# A minibinder against a DUF3109 family protein: reading the interface through its mutations

The binder covers a patch where the N-terminal residues of the target, a DUF3109 family protein from Bacteroidota, lie beside a strand and loop from much later in its chain. The 63-residue binder lays its first helix across this surface.

Target sequence: MLEIGRTIISLDILEKKFLCDLLKCKGACCVEGDSGAPVTPEEVKAIQEAYPEVEPYLSENHRNEISKQGFAVIDLDGDLVTPLENNKQCVYTYKENDILKCGIEKAFLDGKITFRKPVSCHLFPIRITEYKRFDAVNYQQIDICKPGRECGKVAKLPLYVFLKEPLIRKYGEEWYEQLQYAAENMPGRK

Starting binder sequence: MNKKKKYTIYYYEKDENGSTLKKRPFEDKEDAVGFAKILIRDRMSLELSEDMYEELKDFLKKN

Structures and outcomes alike are computed rather than measured, with the effect of each sequence change inferred from a prediction of the complex.

In the middle of the patch, binder Phe35, Ile38 and Leu39 cover target Met1, Ile8, Phe134 and Ala136. On one side, binder Asp31 hydrogen-bonds to the backbone of target Lys132 and Arg133. On the other, binder Asp42 hydrogen-bonds to target Ser10 and the backbone of Met1 and Leu11. Mutations are always in the binder, and each variant is built from and compared with the reference, meaning the best design so far.

## The first helix and its surroundings

The first variant is D31L+G34M+I38Y+L39V. Asp31 holds the target's Lys132 loop, Gly34 grazes target Tyr131 and Phe134, Ile38 rests on target Ile8 and Ala136, and Leu39 on target Met1. Due to these mutations, the predicted interaction is undermined, and no reliable pose emerges. Leucine cannot replace the aspartate's hydrogen bonds, and methionine and tyrosine may crowd the surface, though the four effects cannot be separated.

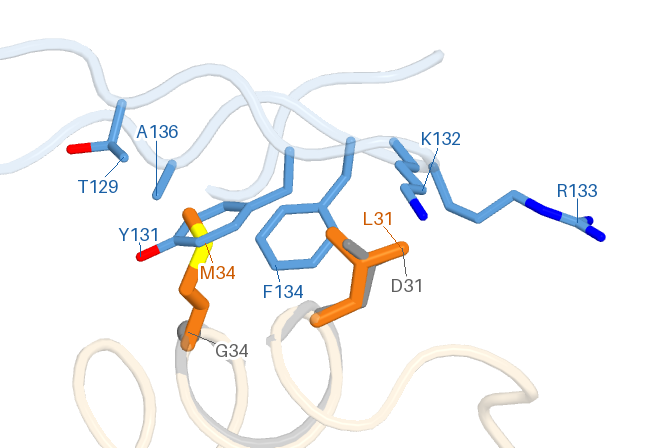
D31L and G34M overlaid on the reference pose near target Tyr131, Lys132, Arg133 and Phe134, with old side chains gray, new ones orange and target residues blue. The close-ups each come from a single predicted structure, whose polar contacts are dashed; the description keeps to bonds found in a majority of the models.

D51E+M52L changes two residues in the second helix, neither in steady contact with the target. The model's output is essentially unaltered binding, so the reference stays. The new residues also make no lasting contact, and although binder Asp31 stops packing against target Phe134, conservative swaps here seem to matter little.

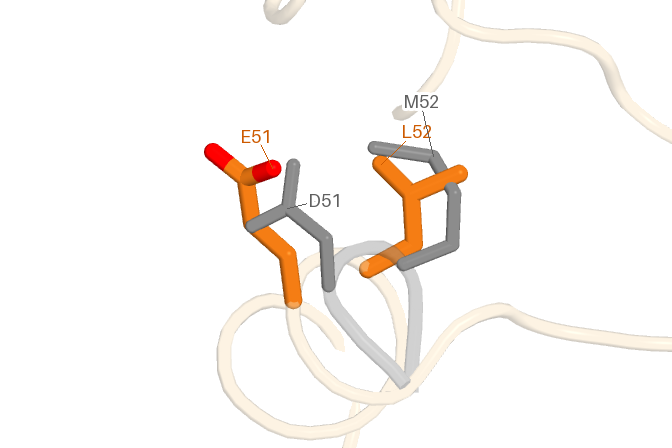
D51E and M52L, with no target residue close enough to draw.

In E30F+D31Y+R41E+D42L, Glu30 only brushes target Tyr131, Asp31 and Asp42 make their backbone hydrogen bonds, and Arg41 hydrogen-bonds to target Asn138. With these mutations in place, the binder is predicted to underperform the reference. Its placement becomes uncertain, plausibly because both aspartates go at once and Glu41 brings negative charge near target Asp12.

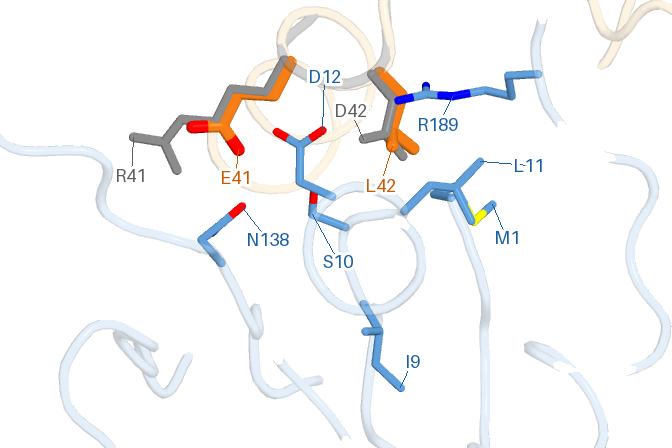
D42L and R41E on the reference pose, near target Ser10, Leu11, Asp12 and Asn138.

E16K+M44E alters two loop residues: Glu16 has no steady partner, and Met44 lightly touches target Met1. If this pair is introduced, the predicted verdict for binding is improvement, and the variant becomes the reference. Glu44 now hydrogen-bonds to the backbone of target Met1, while Lys16 makes no stable contact. A carboxylate suits a chain's amino-terminal end, making Glu44 the likelier contributor, although neither mutation is tried alone.

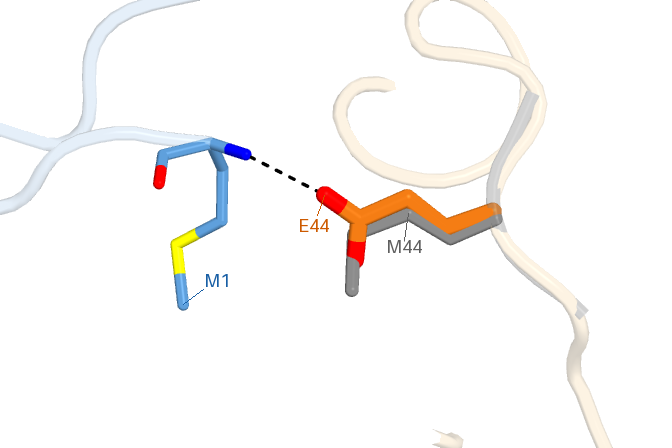
M44E beside target Met1.

## Facing target Asn138 and Phe134

F26L+R41Q replaces Phe26, which lies against target Phe134, and Arg41, the partner of target Asn138. For this pair, the model expects binding to fall. Leu26 loses steady contact, and Gln41 bonds to the backbone of target Tyr139 instead. Binder Tyr11 and Asp31 gain packing against target Met1 and Tyr131, respectively, but that apparently does not compensate. The lost aromatic contact is one plausible cause.

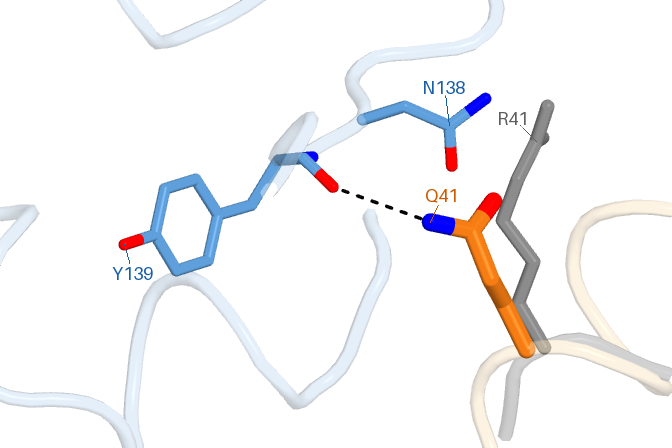
R41Q with target Asn138 and Tyr139.

R41Y+D42Y puts two rings at the end of the helix. In the reference, Arg41 meets target Asn138, while Asp42 bonds to target Met1, Ser10 and Leu11 and, through its own backbone, to target Arg189. The binder with both tyrosines is predicted to fall far short of the reference, with no dependable pose. A tyrosine probably cannot fit where the small carboxylate gathers several hydrogen bonds.

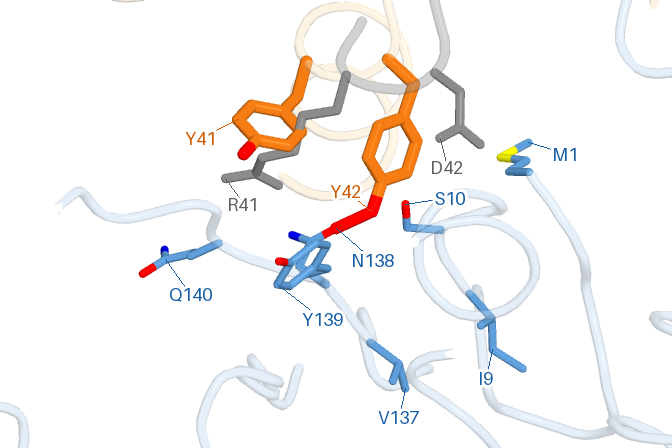
D42Y and R41Y near target Met1, Ser10, Asn138 and Tyr139.

Next is E27D+G34L+I38W+R41S. Glu27 has no regular contact, Gly34 skims target Tyr131 and Phe134, Ile38 sits on target Ile8, Ser10 and Ala136, and Arg41 bonds to target Asn138. Due to this set, the modelled interaction is severely undermined. The binder finds no clear placement, perhaps because leucine and tryptophan add bulk where the helix already lies close to the target.

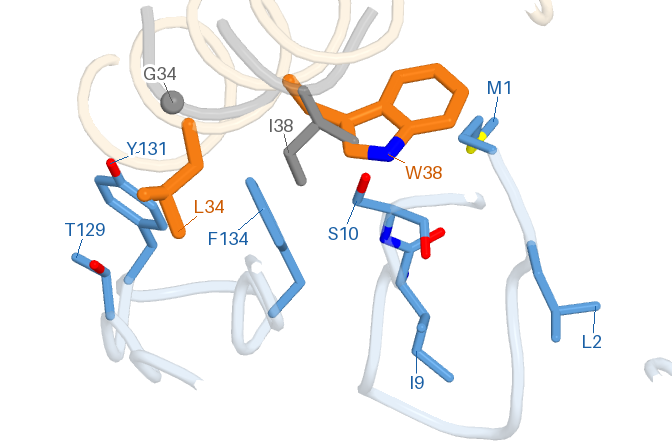
I38W and G34L on the reference pose, near target Met1, Ser10, Tyr131 and Phe134.

Y11R+D31E+F35H+I38A changes Tyr11, in glancing contact with target Met1, and Asp31 at the target's Lys132 loop. It also replaces Phe35 and Ile38, which share target Ile8. The model's output is greatly impaired binding, without a trustworthy pose. Histidine and alanine would thin out the hydrophobic contact, and glutamate may be too long to reproduce the aspartate's bonds.

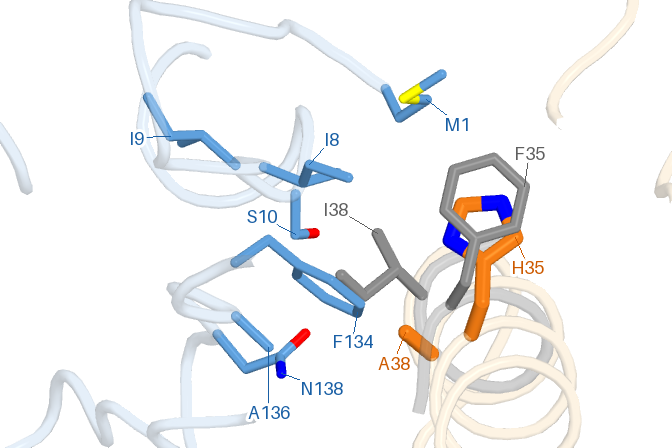
I38A and F35H on the reference pose, near target Met1, Ile8, Phe134 and Ala136.

## The Lys132 loop and amino terminus of the target

D28Q+R41N replaces Asp28, which forms a salt bridge with target Lys132, and Arg41, which bonds to target Asn138. With these two in place, the binder is expected to underperform the reference. Gln28 still packs on the lysine but cannot pair with its charge, and Asn41 only grazes target Asp12 and Asn138. Either lost polar contact could contribute.

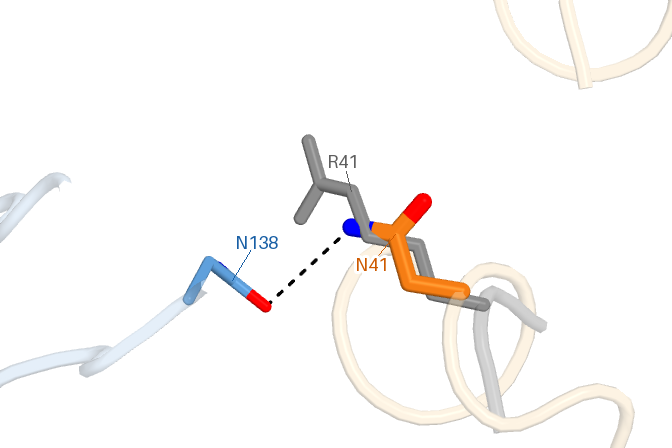
R41N beside target Asn138.

In F35Y+E44L, Phe35 starts out against target Met1, Ile8 and Phe134, and Glu44 bonds to the backbone of target Met1. If both mutations are introduced, the predicted verdict is major impairment, and the pose is no longer reliable. Leucine gives up the hydrogen bond, but the starting design docks without it, so suspicion also falls on pushing a hydroxyl into a nonpolar site.

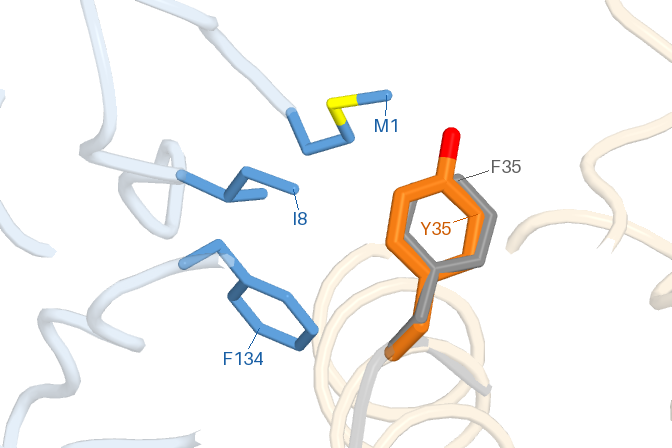
F35Y among target Met1, Ile8 and Phe134.

D31M+R41Q removes Asp31 from the backbone of target Lys132 and Arg133, and Arg41 from target Asn138. For this variant, the model expects binding to fall sharply, and it gives no convincing pose. The earlier variant carrying R41Q still docks, which points toward D31M: methionine is a poor substitute for a carboxylate accepting backbone hydrogen bonds.

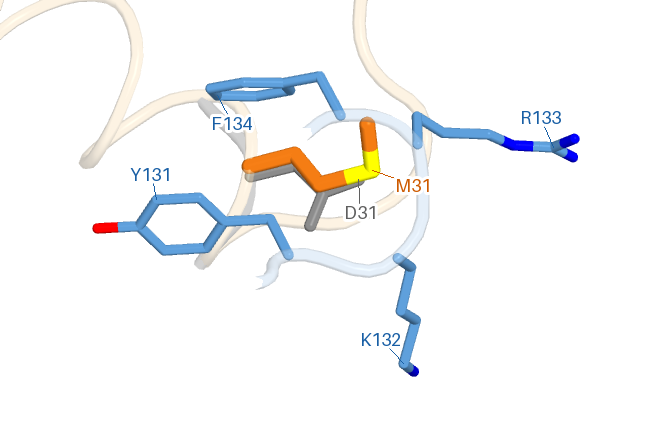
D31M on the reference pose, beside target Tyr131, Lys132, Arg133 and Phe134.

## The binder's tail and the end of its first helix

K3D+K4D reverses two charges near the binder's N-terminus, where neither lysine has a steady target contact. The binder with this pair is predicted to outbind the reference and takes its place. The aspartates make no lasting contact either, so the contacts do not explain the gain.

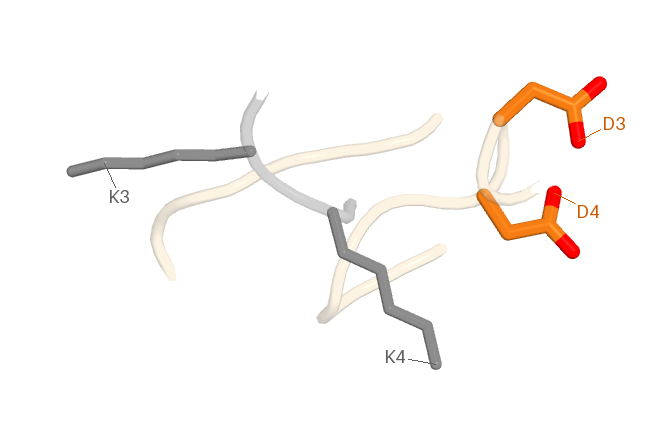
K3D and K4D, with the old binder laid onto the new pose and no target residue close enough to draw.

D31F+L39N+D42F+R43P replaces both backbone-binding aspartates, along with Leu39 on target Met1 and Arg43, which brushes target Arg189. Due to these mutations, the computed interaction is badly undermined, and no pose is well supported. Phenylalanines cannot supply the aspartates' hydrogen bonds, asparagine makes a nonpolar contact polar, and proline may distort the exit from the helix.

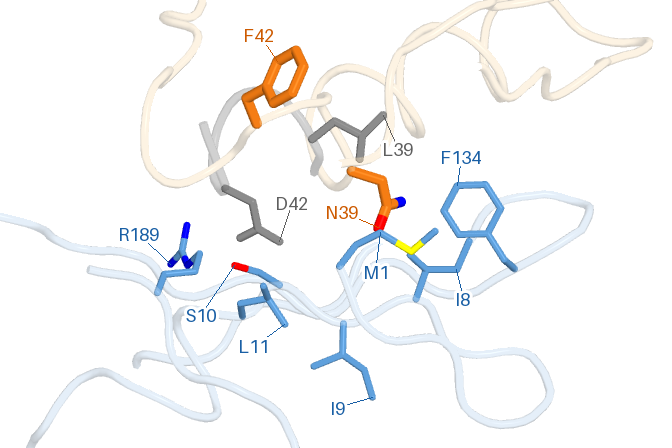
D42F and L39N on the reference pose, near target Met1, Ser10, Leu11 and Arg189.

F35L+D42F changes Phe35, the ring over target Met1, Ile8 and Phe134, and Asp42, bonded to target Met1, Ser10 and Leu11. The model's output is strongly impaired binding, with no secure placement. Leucine may underfill the hydrophobic site, while phenylalanine would likely cover backbone groups without satisfying them.

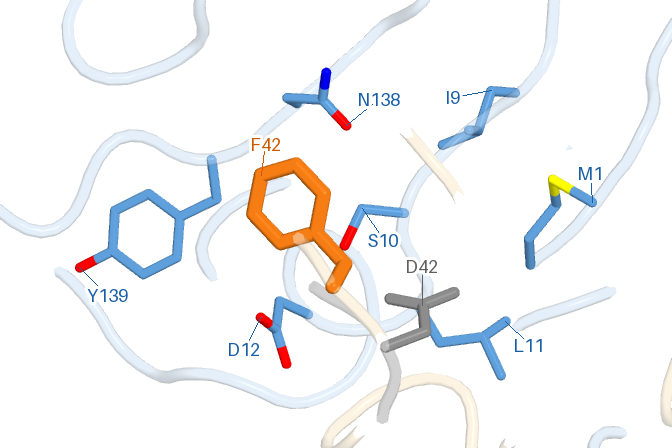
D42F near target Met1, Ser10, Leu11 and Asp12.

In D3S+D4K+R41I+S45L, only Arg41 has a steady partner, target Asn138. With these four in place, the binder is predicted to outperform the reference, and all are carried forward. Ile41 lightly touches target Ser10, Asp12, Asn138 and Arg189, the other three make no stable contact, and binder Tyr11 now packs on target Met1. The arginine's hydrogen bond is therefore dispensable in this setting, though no single mutation can be credited. The tail's new negative charges are evidently not required either.

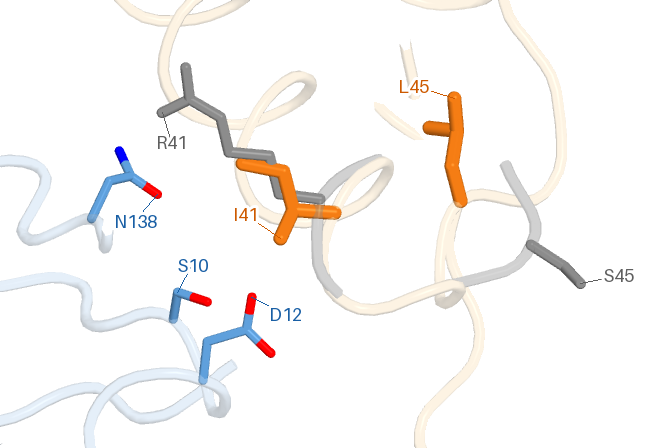
R41I and S45L, with target Ser10, Asp12 and Asn138.

## The binder's strands and loops

K6L+Y12S+E13L+N17K changes four residues in and around the first strand, none with a regular target contact. If they are introduced, the predicted verdict is improvement, making this variant the reference. Only Leu13 reaches the target, just grazing Met1. It may extend the nonpolar cover there, but so light a touch explains little.

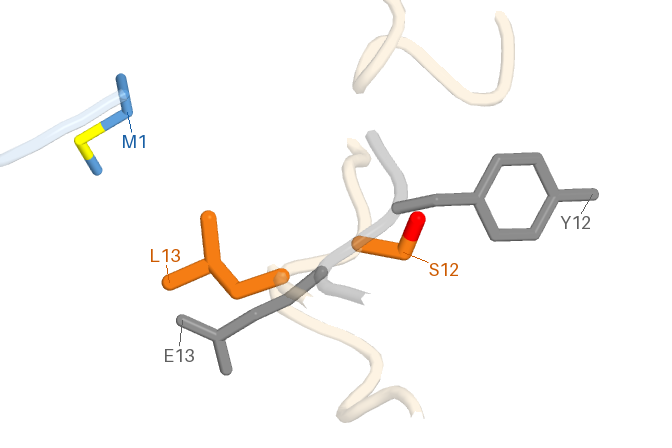
E13L and Y12S, with target Met1.

L13I+F26A+I41M+E44H alters Leu13 near target Met1, Phe26 on target Phe134, Ile41 near target Asn138, and Glu44 on the backbone of target Met1. For this set, the model expects binding to fall steeply, leaving no credible pose. Losing both the aromatic contact and the carboxylate seems a likelier cause than the two milder swaps.

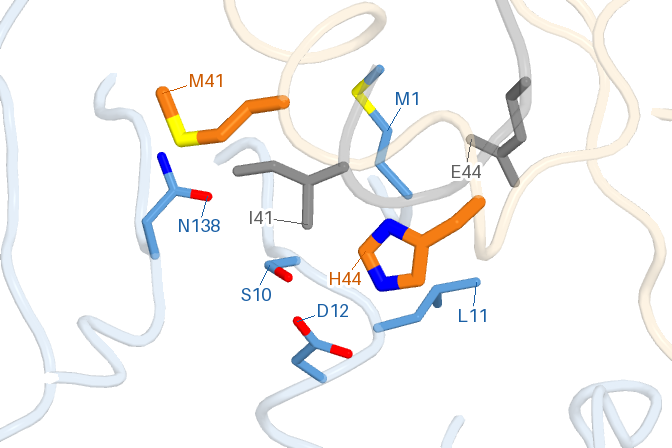
I41M and E44H, with target Met1, Ser10, Asp12 and Asn138.

## The interface as a whole

The best design overall is the variant that adds K6L+Y12S+E13L+N17K. Relative to the start, it carries K3S+K6L+Y12S+E13L+E16K+N17K+R41I+M44E+S45L, with position 4 back to lysine. Its predicted binding is far better than the starting design's, and its interface is modelled with confidence. In this complex, binder Lys16 packs on target Pro187, and binder Asp42 forms a salt bridge with target Arg189.

Final binder sequence: MNSKKLYTIYYSLKDKKGSTLKKRPFEDKEDAVGFAKILIIDRELLELSEDMYEELKDFLKKN

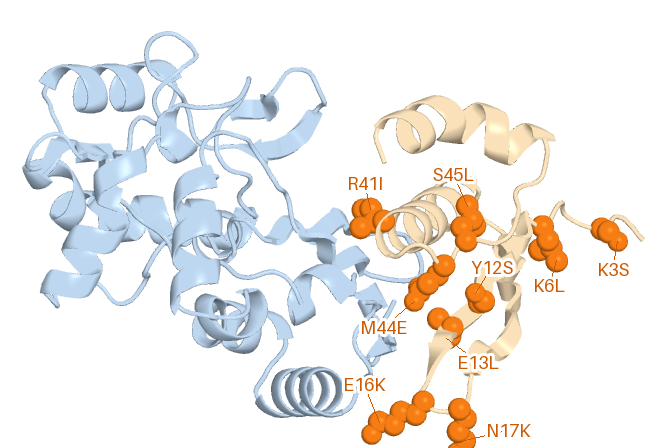
The final complex, with the target pale blue, the binder pale orange and side chains that differ from the start as orange spheres.

The predictions favor a close-fitting hydrophobic center: binder Phe35, Ile38 and Leu39 over target Met1, Ile8, Phe134 and Ala136, flanked by aromatic Phe26 and Tyr11. They also favor short carboxylates at binder positions 31 and 42, facing the target's backbone. Every variant replacing either aspartate loses its pose, though always with other mutations present.

Around the rim, the favored binder keeps Glu44 on the backbone of target Met1, Asp28 paired with target Lys132, and Arg24, never varied here, paired with target Glu3. Position 41 can take isoleucine, and the gains all come from variants that leave the center and both aspartates intact. The predictions argue against adding bulk at binder positions 34 and 38, shrinking Phe26 or Phe35, making the center polar, or trading the backbone-binding carboxylates for hydrophobic side chains.